A tryptophan in a loop between two helices is the most distinctive residue of this site on a bacterial WXG100 family type VII secretion target. Around it lie aromatic and leucine side chains, interspersed with charged ones.

Target: MAQAIVDPAELRRFANNLKKFNTELEERMTSLAAQLHSLSASWRDQEHKKFTEEFEDQMKAIARYVEITNEHAPFLMRKAERIEEYLQQR

Starting minibinder, 94 residues: MSEIEEKVEILLKTARLIVEEFAKLMEKSPEELAKVLISIAKQLFRRMASAFSENKELLRELRAALEKEAASTKNPRIKEAYQIFIDEIEKALQ

Folding the sequences together gives this model.
Amino acid sequence: MAQAIVDPAELRRFANNLKKFNTELEERMTSLAAQLHSLSASWRDQEHKKFTEEFEDQMKAIARYVEITNEHAPFLMRKAERIEEYLQQR
Amino acid sequence: MSEIEEKVEILLKTARLIVEEFAKLMEKSPEELAKVLISIAKQLFRRMASAFSENKELLRELRAALEKEAASTKNPRIKEAYQIFIDEIEKALQ
């Protein structure tokens, strides 16, 4: 079975892009939530309550995703370092 | 204006905001992360559609409005995002 060799420069680039993406995602979702609240301020029935609950649940899922993936960025950086050390021995 | 028409207007404005923000982020993102964003949009639109699963008339009118939005844009990323929402509404109508 063939195994792909990961370029450590690419791994570092992805880790940095992941950090930027997570920051942007969190900021844009926070802004979106505020705008939704404003757009629907006069809408006050059971359908609005259900919609708000579903939207809030999704915001929590996104926040959890960002938390988890932010922990992965340092791992990817350490992996790149170990690959670089290996390649230097060759 | 009917109650349903007012709700559709609010939901359509919400969809535009979501689509615009996701398109901006997709433009800045490598392909692997753009795929994550599509998955997130799909889940968000699924939750929005499911919130109104007992109001089929609202879902049908929202779908029609979204189809018009998708047809009027020249940006393929924005068109794709609207289509994702349309697909989730169609699932909720079944």

Structures and changes in binding are all computed here, not measured. Each trial mutates the best design so far, called the template. Mutated residues always belong to the binder, and the partners they touch to the target.

## Trial 1

Q: Binder E21 forms a salt bridge with target R28, V36 touches F21 and Y65, and S50 grazes K50 and E54. Will E21Y/V36P/S50A let the binder engage more strongly?

A: No, far less strongly in the prediction, with no reliable pose. Proline may disrupt the binder's second helix.

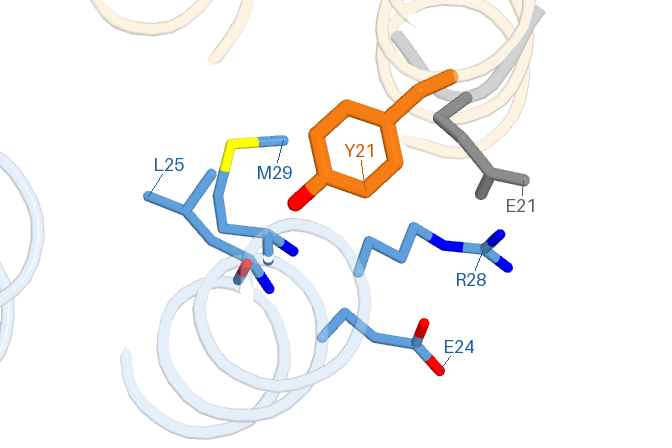
E21Y overlaid on the template's pose near target E24, L25, R28 and M29, with the old side chain gray, the new orange and target residues blue. Dashes in these pictures mark polar contacts in a single prediction; the text counts only contacts that most of the models share.

## Trial 2

Q: Binder L33 touches target F14, N17, L18 and F21, L37 touches F21, and R47 bonds to E54 and Q58. Does L33N/L37V/R47L help or harm?

A: It greatly harms predicted binding. N33 and V37 touch only F21, and L47 only Q58. Losing arginine's salt bridge and hydrogen bond plausibly contributes.

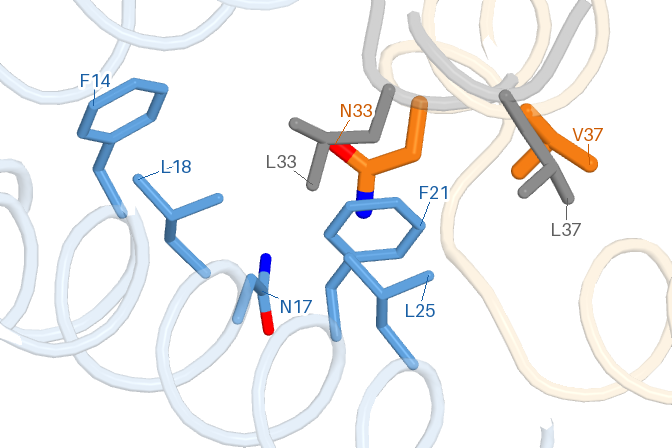
L33N and L37V beside target F14, N17, L18 and F21.

## Trial 3

Q: Binder E21 pairs with target R28, L33 covers the F21 patch, I40 touches I62, and L58 grazes E47. Could you say whether E21K/L33M/I40Y/L58N is favourable?

A: It is predicted to be very unfavourable, and placement is uncertain. Lysine may repel target R28.

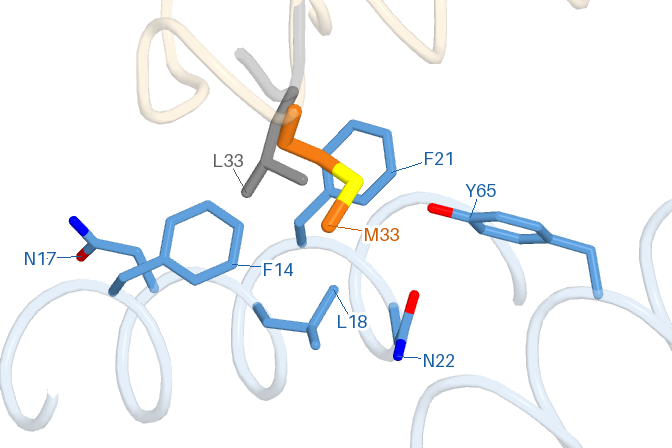
L33M overlaid on the template's pose near target F14, N17, L18 and F21.

## Trial 4

Q: Binder K13 touches target L39, F22 touches M29, S29 grazes F21, and R47 bonds to E54 and Q58. Is K13I/F22L/S29I/R47L predicted to bind better?

A: No, it is predicted far worse, without a dependable pose. Leucine cannot replace arginine's polar bonds, though three other mutations share suspicion.

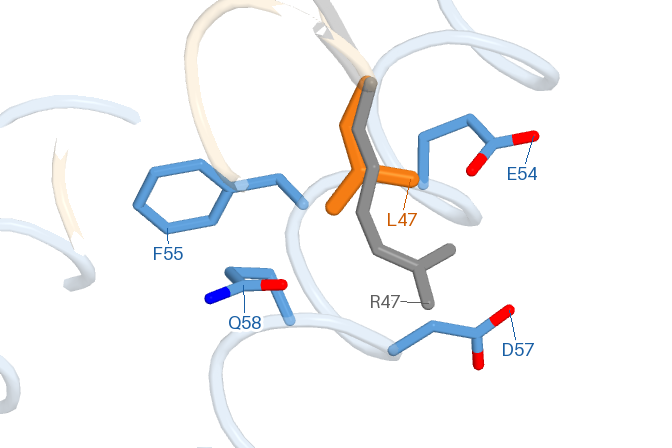
R47L overlaid on the template's pose near target E54, F55, D57 and Q58.

## Trial 5

Q: Binder E21 and K28 pair with target R28 and E24, L25 touches F21, E24 and L25, and A51 touches K50 and F51. Which way does E21K/L25M/K28Q/A51R move binding?

A: Steeply downward in the model, with no settled pose. New positive charges near target R28 and K50 may be repelled.

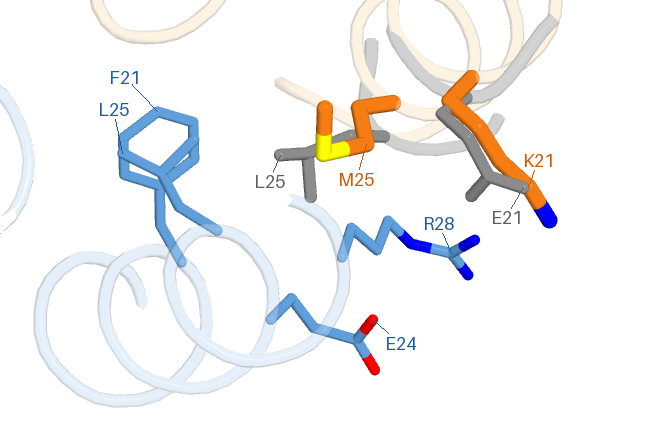
L25M and E21K overlaid on the template's pose near target F21, E24, L25 and R28.

## Trial 6

Q: Binder L17 touches target L32 and Q35, S29 grazes F21, V36 touches F21 and Y65, and A51 touches K50 and F51. How does L17Q/S29T/V36L/A51S fare?

A: Predicted binding is badly impaired. S51 gains hydrogen bonds to W43 and D45, and T29 rests on F21, but Q17 hardly reaches Q35 and L36 shifts to I62. Binder L11 also leaves target F51, so lost packing probably outweighs the gains.

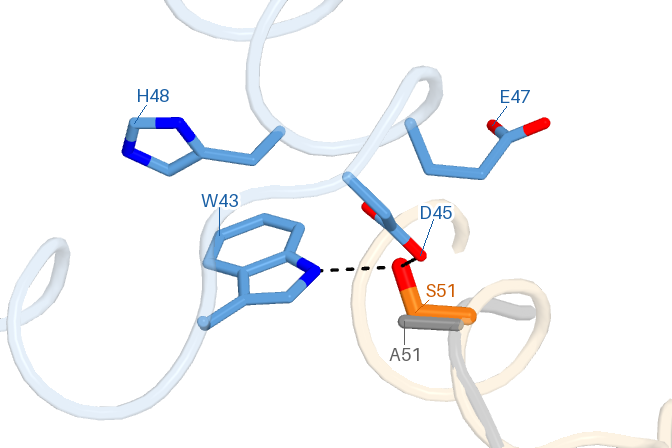
A51S near target W43, D45, E47 and H48, with the template laid onto the new pose.

## Trial 7

Q: Binder L11 and F52 touch target W43 and F51, F52 also meets E47, V36 touches F21 and Y65, and L37 touches F21. Will L11M/V36T/L37F/F52Y strengthen engagement?

A: No, it is predicted to be much weaker. M11 and Y52 both lose F51, T36 loses Y65, and F37 makes no lasting contact. Poorer coverage of the target's rings may explain it.

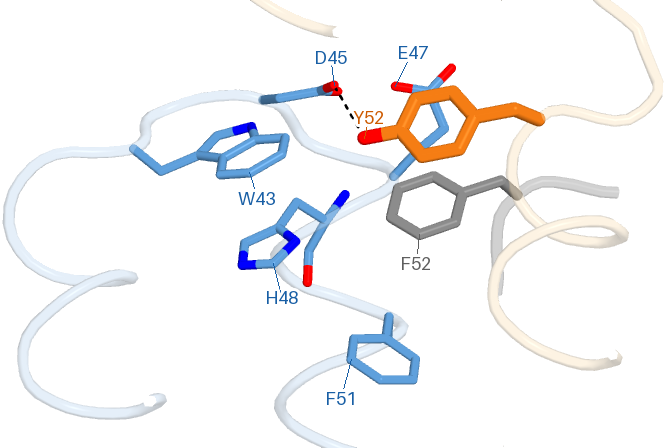
F52Y beside target W43, D45, E47, H48 and F51.

## Trial 8

Q: Binder I10 touches target S40 and W43, M48 touches F51, and K42 and D87 make no stable contact. Does I10W/K42R/M48L/D87E help or harm?

A: It helps predicted binding and becomes the template. W10 hydrogen-bonds to the S40 backbone and lies against A41, W43, H48 and F51, while L48 touches F51, E54 and F55. R42 and E87 still make no stable contact. Tryptophan's broad ring and NH donor seem suited to this loop, though no mutation is tested alone.

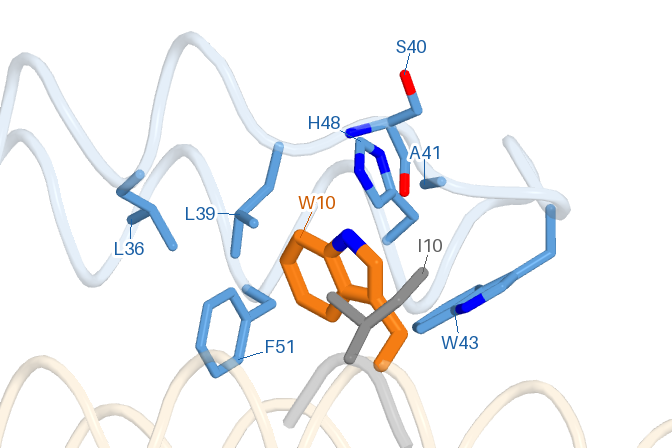
I10W among target S40, A41, W43, H48 and F51.

## Trial 9

Q: Binder W10 nestles against the target's W43 loop, L33 and V36 touch F21, and R47 pairs with E54. Is W10Y/L33K/V36Y/R47H favourable?

A: No, it is predicted to be highly unfavourable, with no trustworthy pose. Tyrosine may fit the loop poorly, and lysine brings charge to a largely nonpolar patch.

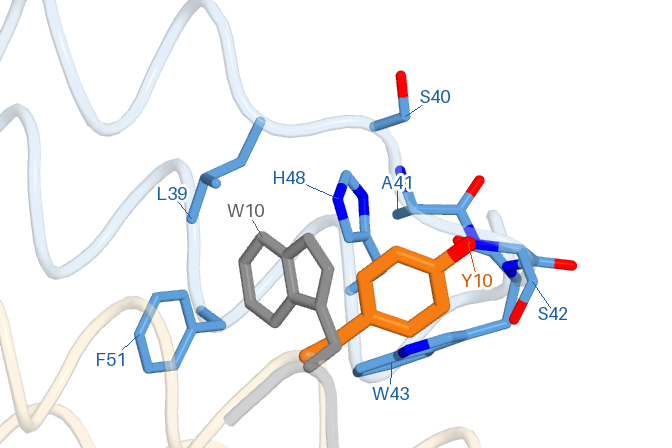
W10Y overlaid on the template's pose near target S40, A41, W43, H48 and F51.

## Trial 10

Q: Binder L11 touches target F51, F22 touches M29, and S29 touches F21. Is L11M/F22G/S29E the better predicted binder?

A: No, it is predicted much worse. E29 hydrogen-bonds to N17, but M11 and G22 lose steady contact, and binder W10 loses its bond to target S40. Glycine may also loosen the helix.

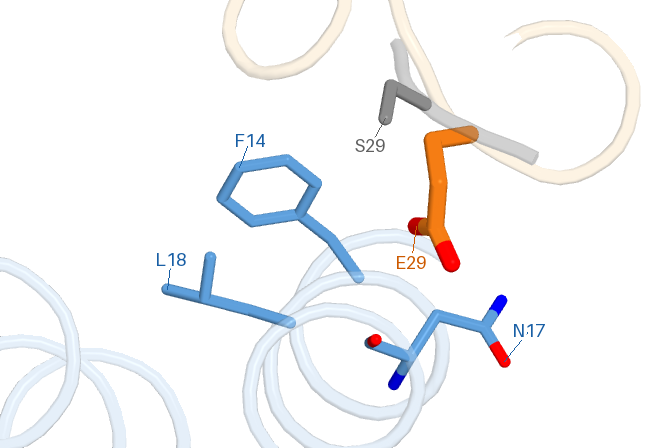
S29E near target F14, N17 and L18, with the template laid onto the new pose.

## Trial 11

Q: Binder L17 touches target Q35 and L39, E32 touches F14, and L48 touches F51, E54 and F55. In which direction does L17Q/E32L/L48Y shift binding?

A: Sharply downward in the prediction, leaving the pose unresolved. Tyrosine may crowd the two target phenylalanines, and glutamine offers less nonpolar surface than leucine.

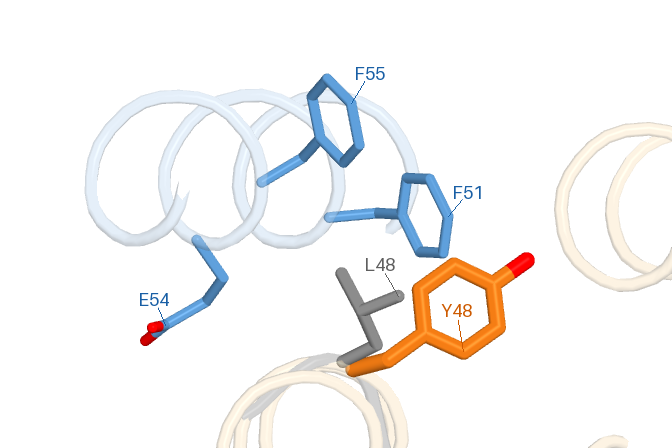
L48Y overlaid on the template's pose near target F51, E54 and F55.

## Trial 12

Q: Binder K7 pairs with target D45 and E47, K7 and W10 touch W43, S29 touches F21, and A51 touches K50 and F51. What is the outcome of K7V/W10V/S29W/A51H?

A: Modelled binding is severely impaired, and no convincing pose emerges. The valines supply neither charge nor a broad ring, probably weakening the hold around target W43.

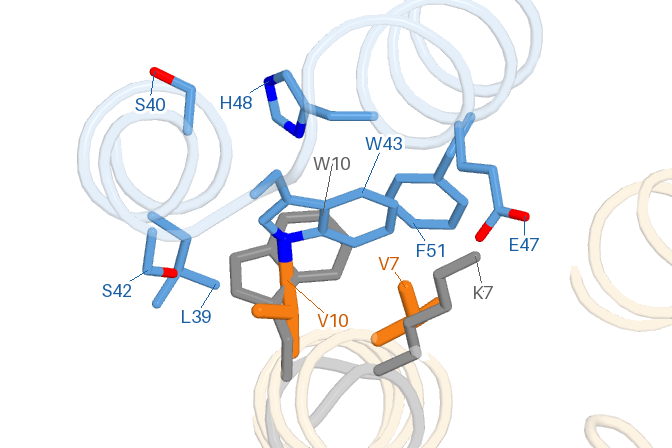
W10V and K7V near target S40, W43, E47, H48 and F51.

## Trial 13

Q: Binder E6 grazes target S42 and W43, E21 pairs with R28 and touches L32, and I40 touches I62. Will E6F/E21K/I40V make engagement stronger?

A: No, the model makes it far weaker and cannot place the binder reliably. This third failure involving E21K is consistent with repulsion from target R28.

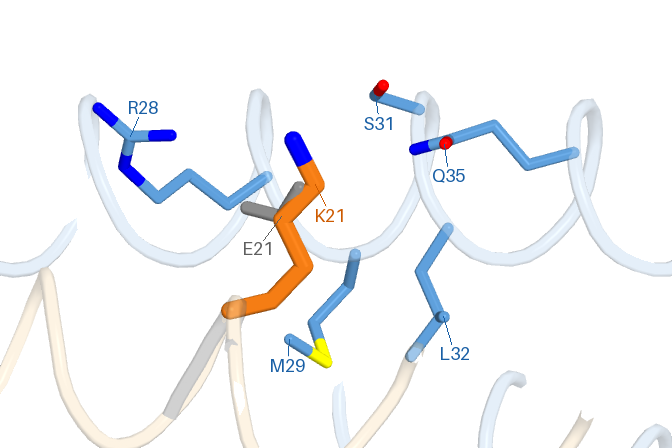
E21K overlaid on the template's pose near target R28, S31, L32 and Q35.

## Trial 14

Q: Binder L11 touches target F51, L25 touches E24, L25 and R28, L33 covers the F21 patch, and R47 pairs with E54. Does L11I/L25I/L33I/R47F help or harm?

A: It harms predicted binding greatly. I25 gains F21 and F47 gains F51, but I11 loses F51 and I33 loses L18. The E54 salt bridge and binder W10's hydrogen bond also disappear, and the added packing apparently cannot compensate.

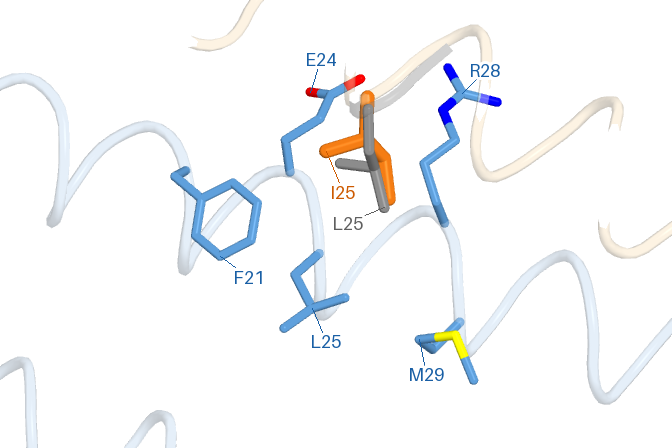
L25I beside target F21, E24, L25 and R28.

## Trial 15

Q: Binder L17 touches target Q35 and L39, F52 touches W43, E47 and F51, and L58 grazes E47. Could L17H/F52H/L58H be favourable?

A: No, the prediction is strongly unfavourable and the pose doubtful. Histidine is probably too polar to replace these hydrophobic side chains.

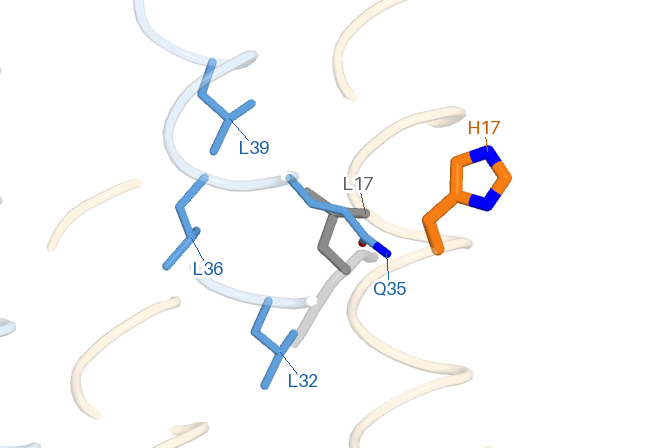
L17H near target L32, Q35, L36 and L39.

## Trial 16

Q: Binder L17 touches target Q35 and L39, E21 pairs with R28, L37 touches F21, and I40 touches I62. Is L17W/E21D/L37F/I40V predicted to bind better?

A: No, it is predicted far worse, with no credible pose. The larger rings may crowd the interface, and aspartate has less reach than glutamate.

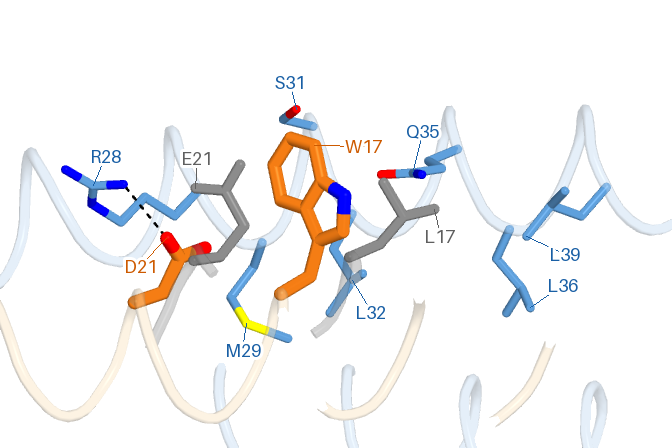
L17W and E21D near target R28, L32, Q35 and L39.

## Trial 17

Q: Binder K7 pairs with target D45 and E47, L11 touches F51, and R47 pairs with E54. Which way does K7I/L11K/R47E take binding?

A: Far downward in the model, which finds no secure placement. Isoleucine cannot form salt bridges, lysine suits target F51 poorly, and glutamate probably repels target E54.

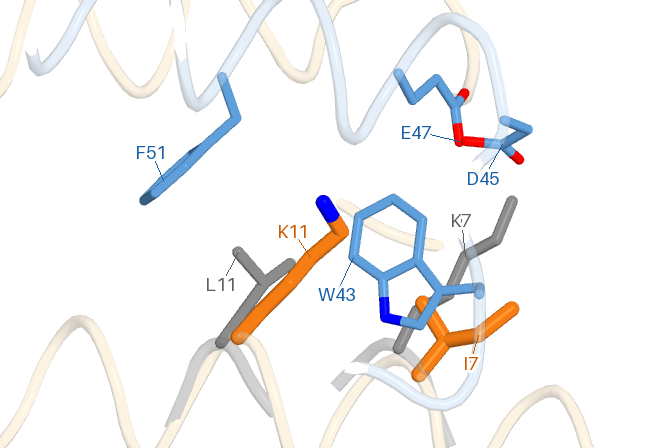
K7I and L11K overlaid on the template's pose near target W43, D45, E47 and F51.

## Trial 18

Q: Binder E21 pairs with target R28, K28 pairs with E24 but sits near the like-charged R28, and L37 touches F21. How does E21Q/K28S/L37G fare?

A: Predicted binding improves, and this becomes the template. Q21 hydrogen-bonds to R28, S31 and Q35, and S28 to E24. G37 only brushes F21, but binder L25 regains that contact and binder I40 reaches target L25. Neutral hydrogen bonds, less repulsion and closer packing may all contribute.

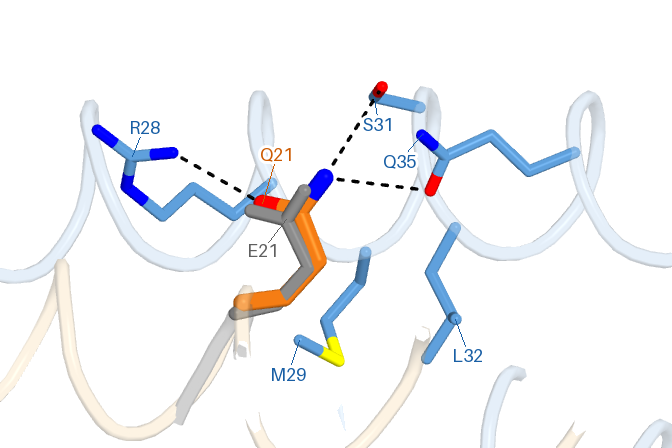
E21Q beside target R28, S31, L32 and Q35.

## Trial 19

Q: Binder Q21 bonds to target R28, S31 and Q35, L33 touches N17, L18 and F21, I40 touches L25, I62 and Y65, and E80 has no stable partner. Will Q21N/L33N/I40M/E80Q engage more strongly?

A: No, about as strongly in the prediction, so the template stays. N21 keeps only its Q35 hydrogen bond, N33 touches only F21, and M40 preserves isoleucine's contacts. A new bond from binder Q43 to target Q58 may offset the losses. L33N alone therefore seems unlikely to explain trial 2.

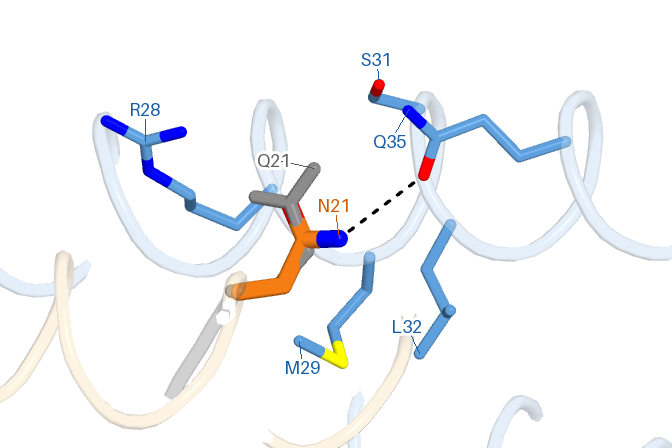
Q21N beside target R28, S31, L32 and Q35.

## What the predictions favor

The best design comes from trial 18 and carries I10W/E21Q/K28S/L37G/K42R/M48L/D87E. It has a confidently modelled interface and is predicted to bind better than the start.

Final sequence: MSEIEEKVEWLLKTARLIVEQFAKLMESSPEELAKVGISIARQLFRRLASAFSENKELLRELRAALEKEAASTKNPRIKEAYQIFIEEIEKALQ

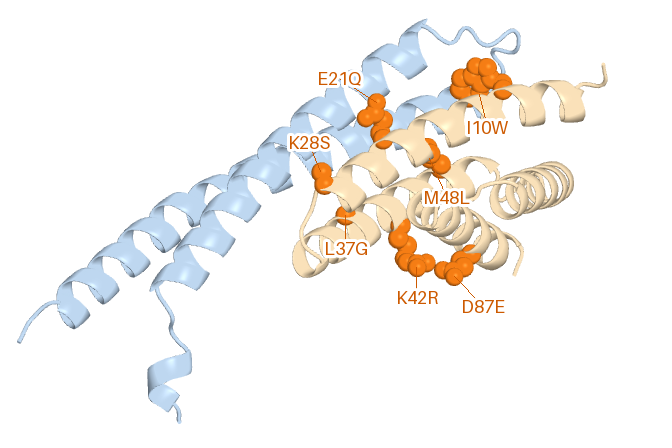
The final complex, with the target pale blue, the binder pale orange and side chains changed from the start as orange spheres.

Because mutations come in groups, preferences at single positions remain inferences. Around target W43 and F51, the predictions favor tryptophan at binder position 10, whose hydrogen bond goes to the target L39 backbone in the final model. Binder L11, L48, A51 and F52 supply the surrounding nonpolar packing.

They favor positive charge at binder 7 and 47, facing target D45, E47 and E54. Near target R28, they favor neutral hydrogen-bonding residues, with glutamine at binder 21 and serine at 28. Binder L17, F22, L25, V36 and I40 pack along the target's helices, while glycine at 37, asparagine at 33 and methionine at 40 are tolerated in the combinations tried.

The changes to avoid are lysine at binder 21, proline within the contact helix, replacement of binder W10 or R47, and trading away packing on target F51 for an isolated hydrogen bond.